# A nanobody against a halobacterial output domain

The nanobody covered a surface made mostly of loops, edged by a helix and short stretches of strand, where acidic side chains lay among small nonpolar residues and tyrosines. This surface belonged to a halobacterial output domain-containing protein from unclassified Caldilineaceae. All structures and outcomes described here were computed, and none was measured in an experiment.

Target sequence: MPVADGNRQAAARQVLAERLSVVPDSLEFVSEQAVQWSDTSLGCPEPDKAYATVIVPGYRITFQHDGSQYEVHTADETGEDATYPPVSCEGG

Starting nanobody, numbered sequentially rather than by an antibody scheme: QVQLVESGGGLAQAGGSLRLSCAASGRTDSIYSVAWFRQPPGKEREFVAAGRWRGSSTYYADSVKGRFTISRDNAKNTVYLQMNSLKPEDTAVYYCAAGETGGYRPYGYYVYWGQGTQVTVSS

Modelled complex:
Amino acid sequence: MPVADGNRQAAARQVLAERLSVVPDSLEFVSEQAVQWSDTSLGCPEPDKAYATVIVPGYRITFQHDGSQYEVHTADETGEDATYPPVSCEGG
Amino acid sequence: QVQLVESGGGLAQAGGSLRLSCAASGRTDSIYSVAWFRQPPGKEREFVAAGRWRGSSTYYADSVKGRFTISRDNAKNTVYLQMNSLKPEDTAVYYCAAGETGGYRPYGYYVYWGQGTQVTVSS
Repeated sequence: MPVADGNRQAAARQVLAERLSVVPDSLEFVSEQAVQWSDTSLGCPEPDKAYATVIVPGYRITFQHDGSQYEVHTADETGEDATYPPVSCEGG
Repeated sequence: QVQLVESGGGLAQAGGSLRLSCAASGRTDSIYSVAWFRQPPGKEREFVAAGRWRGSSTYYADSVKGRFTISRDNAKNTVYLQMNSLKPEDTAVYYCAAGETGGYRPYGYYVYWGQGTQVTVSS
């Protein structure tokens, strides 16, 4: 049976599809794991940027594309309510 | 560009309250998240509270949780920090900050900053 994608997984898929320049449906969902991020970069910090040092509960969502796996990091909040929306980074 | 201007700082007694305001102007439609930071005397700037510009999501530093409340009035493009049960340790310059997003490539960092407003809490 198909599992309904939540707003969180759909948002993560769109972010990764944009990063990889692929259509979202070409990304295969692999896993979703709860994580406590140590700051608002959600585990994807950029040098010399001002992040808020607060624990952000969220998820590490893994997709597969062309034999490689990629991560998208999220907070708990869905869609328009998210203060820190999903992010994908090269080191992830 | 976004400009942020804080107001409402001043002197308070321990156990008292203050309400800080942060008026945003310019390209306010590009604001995604808002936050309050503070810099105590002789210390590094530290996080206080954050929230979504349009929404109800909020985060608080453990040291202020239950005492401070971030809120906003988007019709007035203004963010507030209600500070209750003030302690001498809350003495700091308070900064309002705002972050932007680029569609699905958001960044959780803060690019626009106000000038700061001094809060002094005496025992």

At the outset, the binder's CDR1 and CDR2 gathered around target Thr83, while framework residues Phe37 and Phe47 rested on target Ala52. CDR3 reached from the target's helical Glu18 to its Lys49–Tyr51 loop.

## Trial 1: G55V

G55V in CDR2 ranked lower than the starting design and was dropped. Gly55 had only grazed target Asp81, yet with valine the binder could not be placed reliably. The loop may have needed glycine's small size or backbone freedom.

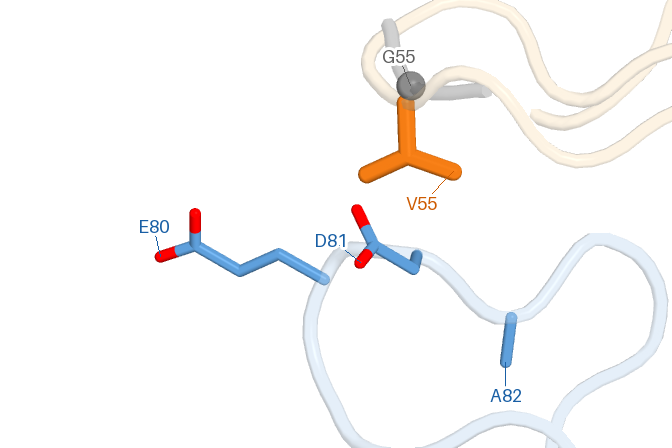
G55V laid onto the earlier pose near target Glu80, Asp81 and Ala82, with the old side chain gray, the new one orange and target residues blue. Dashes in these pictures mark polar contacts in a single prediction; the text counts only contacts that most of the models share.

## Trial 2: S56G

S56G in CDR2 brought a predicted gain and became the running best. Serine had brushed target Asp81, and glycine lay just as lightly against Asp81 and Thr83. Next door, however, binder Ser57 gained a backbone-to-backbone hydrogen bond with target Asp81, suggesting that glycine let the loop settle more favorably.

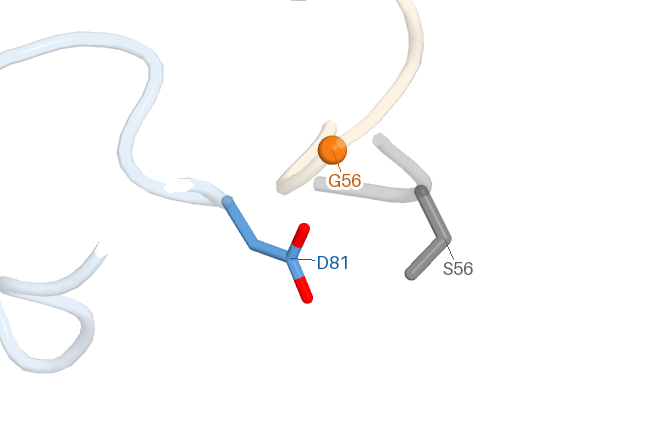
S56G beside target Asp81.

## Trial 3: Y110P

With Y110P in CDR3, the modelled interaction got far weaker, so tyrosine stayed. Tyr110 had hydrogen-bonded to target Tyr84 and paired its backbone with that of target Ala50. Proline has neither a hydroxyl nor an amide hydrogen, which may explain why no dependable binding mode emerged.

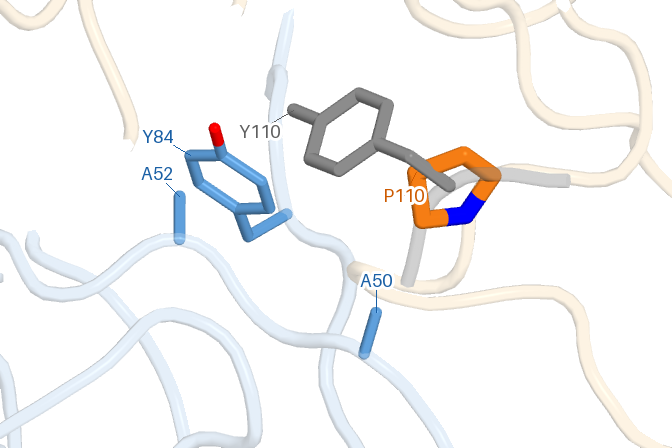
Y110P with target Ala50, Ala52 and Tyr84.

## Trial 4: Y107R

Y107R in CDR3 was predicted to stabilize the complex and was carried forward. Tyrosine had hardly engaged target Glu46, whereas arginine formed a salt bridge with it. Pairing that carboxylate with a long, positively charged side chain probably accounted for the gain.

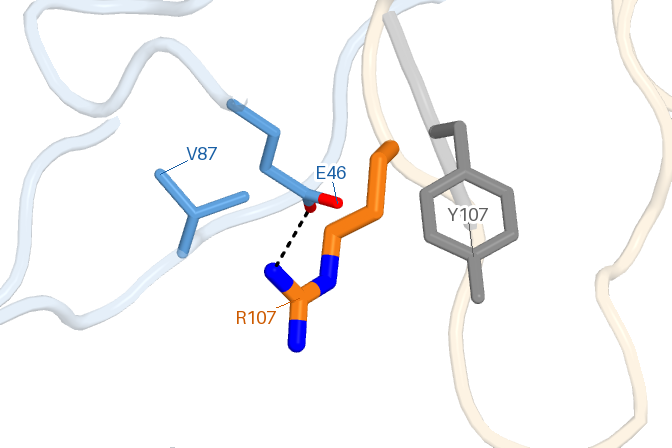
Y107R with target Glu46 and Val87.

## Trial 5: Y109K

Y109K in CDR3 produced a large predicted loss and was discarded. Tyr109 had lain against target Lys49 and Tyr51, while the variant's placement was uncertain. Losing the flat ring and bringing a positive charge toward target Lys49 could both have contributed.

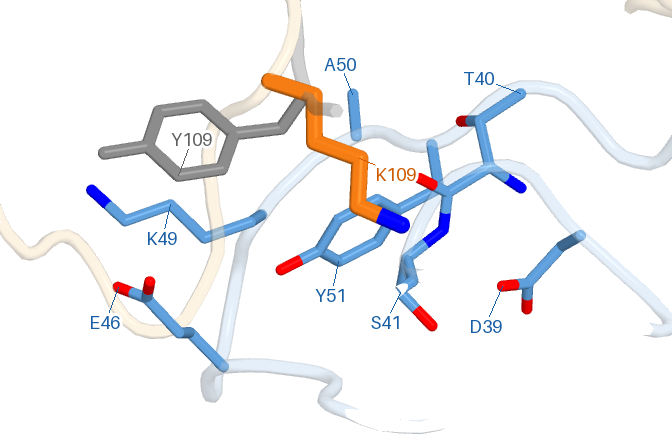
Y109K laid onto the earlier pose, with target Glu46, Lys49, Ala50 and Tyr51 among the residues drawn.

## Trial 6: G108D

G108D in CDR3 ranked far below the running best. The backbone of Gly108 had hydrogen-bonded to target Thr40, and aspartate left the complex without a convincing arrangement. Such a close main-chain approach probably left little room for a charged side chain.

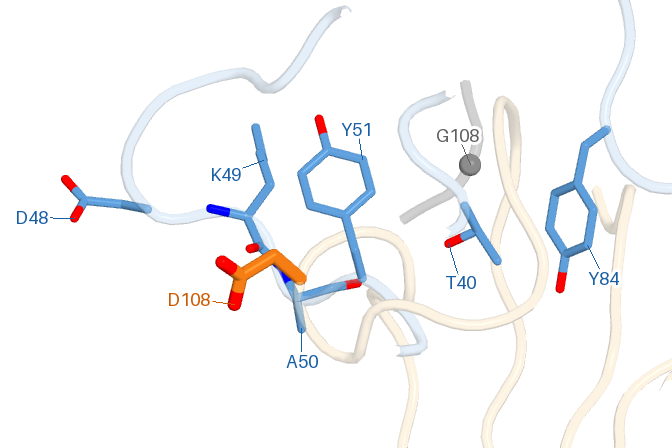
G108D laid onto the earlier pose near target Thr40, Asp48, Lys49 and Tyr84.

## Trial 7: R105V

R105V in CDR3 was expected to hurt binding and was not kept. Arg105 had leaned on Val15 and formed a salt bridge with Glu18, both in the target helix. Valine, short and uncharged, made no lasting contact, and binder Tyr104 also lost its hydrogen bond to target Glu18.

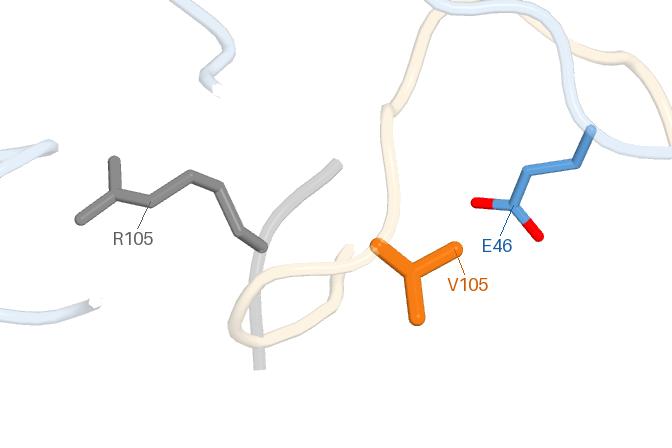
R105V with the old binder laid onto the new pose and target Glu46 drawn.

## Trial 8: S33R

S33R in CDR1 was predicted to destabilize the complex greatly, and serine remained. Ser33 had made only glancing contact with target Thr83, but the arginine variant had no well-defined fit. The position may have been too confined for so long a side chain.

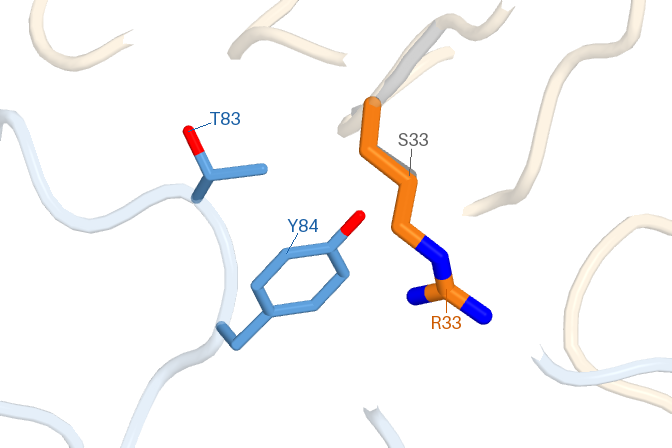
S33R laid onto the earlier pose beside target Thr83 and Tyr84.

## Trial 9: Y59E

Y59E in CDR2 made the modelled interaction much weaker and was rejected. The ring of Tyr59 had covered target Val56, Thr83 and Tyr84. The variant's geometry was unreliable, but a carboxylate would plausibly be a poor replacement on this partly nonpolar patch.

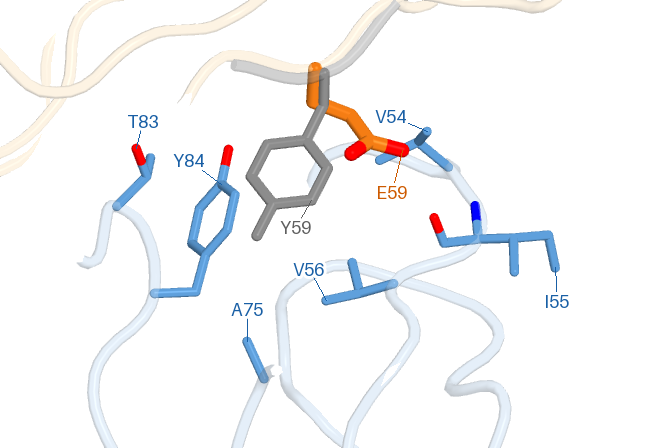
Y59E laid onto the earlier pose near target Val54, Val56, Thr83 and Tyr84.

## Trial 10: G51Q

G51Q in CDR2 ranked far lower, leaving the running best unchanged. Both glycine and glutamine merely skimmed target Thr83. Binder Arg52 even gained packing against target Asp81, and binder Ser57 a hydrogen bond to target Glu77, so the contacts did not explain the loss.

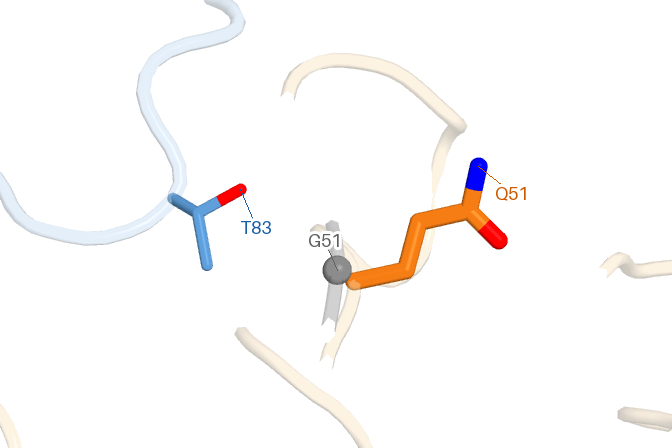
G51Q beside target Thr83.

## Trial 11: A50P

A50P in CDR2 gave a large predicted loss and was set aside. Binder Ala50 had touched target Tyr84 only lightly, and the proline variant could not be positioned with confidence. Proline may have distorted the backbone leading into the loop.

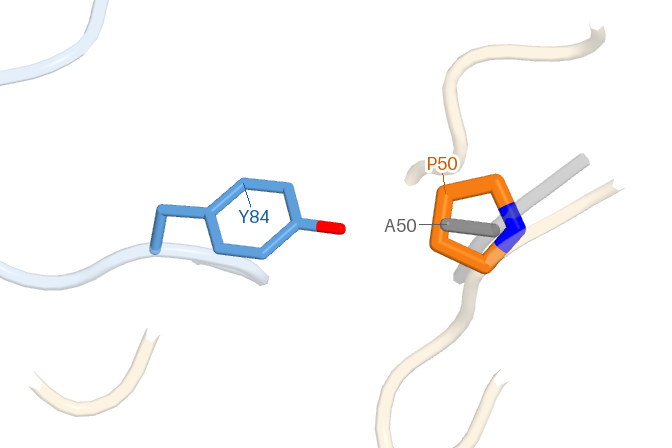
A50P beside target Tyr84.

## Trial 12: Y104R

Y104R in CDR3 left the modelled interaction about the same and was not adopted. Tyr104 had rested against target Glu18 and hydrogen-bonded to it, whereas arginine formed a salt bridge with target Glu46. The exchange of acidic partners apparently balanced out.

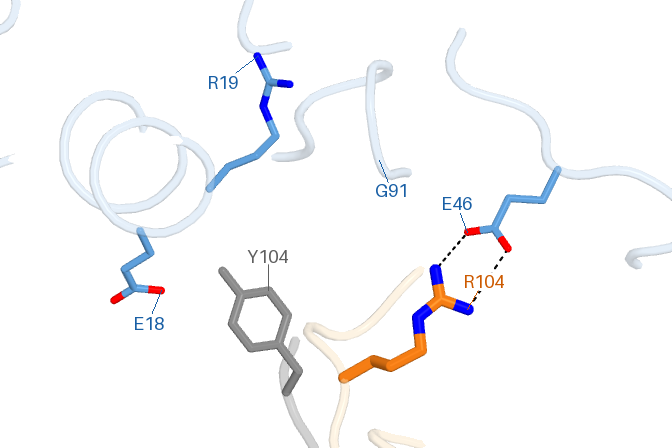
Y104R with target Glu18, Arg19, Glu46 and Gly91.

## Trial 13: S57H

S57H in CDR2 ranked higher and joined S56G and Y107R in the running best. The serine hydroxyl had hydrogen-bonded to target Thr83 and the Asp81 backbone. Histidine gave up those bonds but kept the main-chain links to both residues, while its ring packed against target Glu77 and hydrogen-bonded to it.

Binder Arg52 also rearranged, gaining hydrogen bonds to the backbone of target Gly79 and Ala82, shifting its packing from Ala82 to Glu80, and losing its main-chain bond to Thr83. Binder Tyr104 lost its hydrogen bond to target Glu18. Histidine's longer reach and the new Arg52 contacts presumably outweighed these losses.

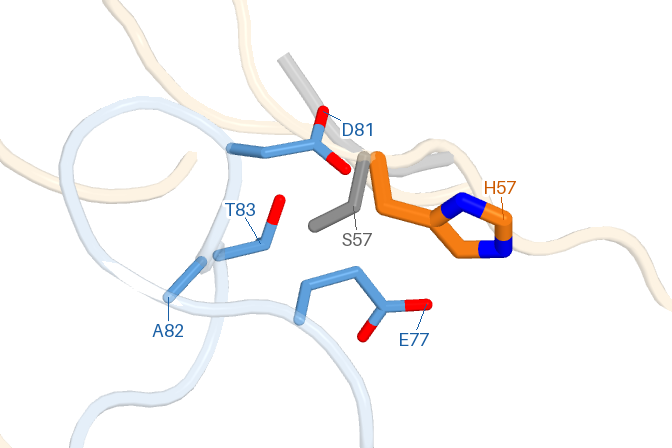
S57H with target Glu77, Asp81, Ala82 and Thr83.

## Trial 14: Y104R

Y104R, now made alongside His57, again ranked about level with the running best, and tyrosine was retained. This time neither side chain held a persistent contact with the target, consistent with a peripheral position.

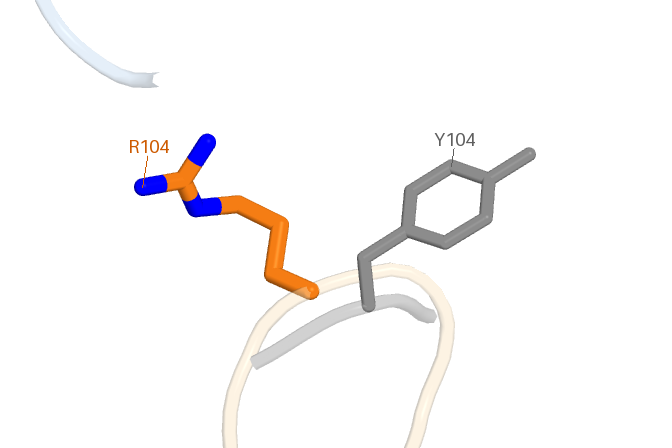
Y104R, with no target residue close enough to be drawn.

## Trial 15: G56S

G56S, which restored the original serine, weakened the modelled interaction, so glycine stayed. Gly56 had lightly met target Glu80, Asp81 and Thr83, while serine kept no stable contact. Binder His57 lost its backbone pairing with target Asp81, and binder Arg52 lost its bond to target Gly79 and its packing against Glu80. This mirrored trial 2, supporting the idea that glycine helped by positioning its neighbors.

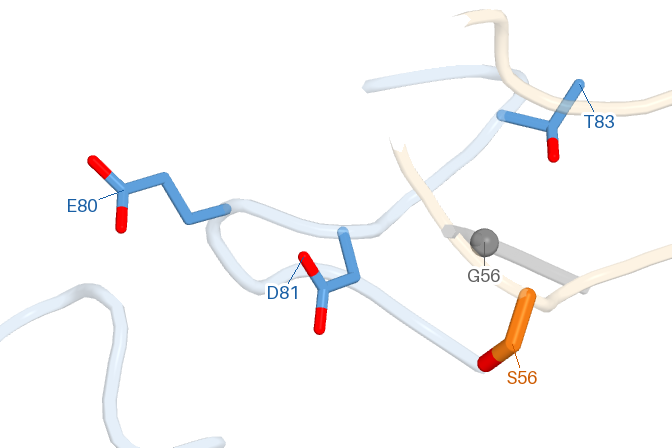
G56S with target Glu80, Asp81 and Thr83.

## Trial 16: Y109W

Y109W in CDR3 led to a predicted loss and was not carried forward. Tryptophan preserved the packing against target Lys49 and Tyr51 and extended it to Glu46, while binder Tyr104 came to rest on target Glu18. These contacts did not account for the decline. Since lysine had fared far worse against its own parent, the site may have preferred an aromatic ring of tyrosine's size.

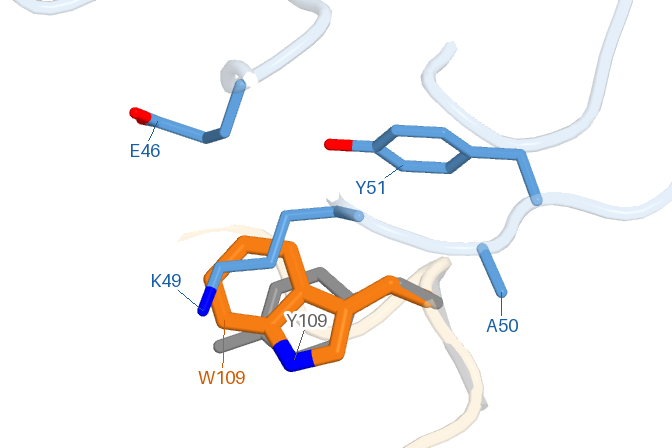
Y109W with target Glu46, Lys49, Ala50 and Tyr51.

## The final design: S56G, S57H and Y107R

The best design overall came from trial 13 and combined S56G, S57H and Y107R. It ranked far higher than the start, and its interface was predicted with confidence.

Final sequence: QVQLVESGGGLAQAGGSLRLSCAASGRTDSIYSVAWFRQPPGKEREFVAAGRWRGGHTYYADSVKGRFTISRDNAKNTVYLQMNSLKPEDTAVYYCAAGETGGYRPRGYYVYWGQGTQVTVSS

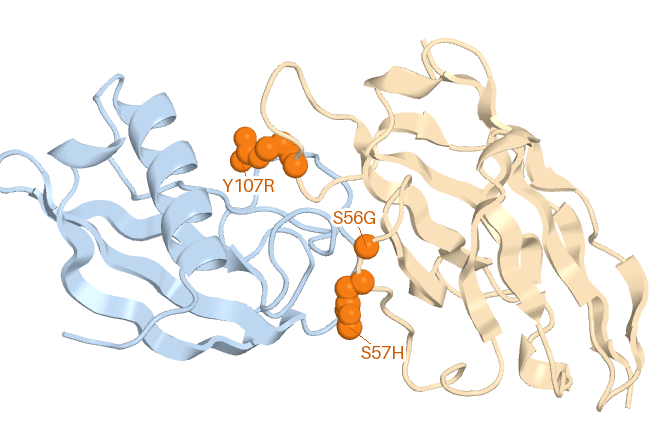
The whole final complex, with the target pale blue, the binder pale orange and the side chains that differ from the start as orange spheres.

## What this target wants from a binder

The predictions favored complementary partners for the target's acids: binder Arg105 for Glu18, Arg107 for Glu46 and a hydrogen-bonding His57 for Glu77. Positive charge alone was not enough, since arginine at binder position 104 added nothing. Along the target's Gly79–Thr83 loop, they favored backbone hydrogen bonding with binder Tyr32, Arg52 and His57, apparently aided by glycine at 56.

Aromatic residues carried much of the remaining modelled interface. Binder Tyr59 covered the patch around target Val56 and Tyr84, Tyr109 lay on target Lys49 and Tyr51, and Tyr110 bonded to target Ala50 and Tyr84. Binder Phe37 and Phe47 on target Ala52, and binder Pro106 on target Pro85, added packing but were never varied.

The predictions argued against putting charges in place of binder Tyr59 or Tyr109, enlarging Tyr109 to tryptophan, shortening Arg105 to valine, or introducing proline at 50 or 110. They also favored keeping binder positions 33, 51, 55, 56 and 108 small, even where direct contact with the target was slight.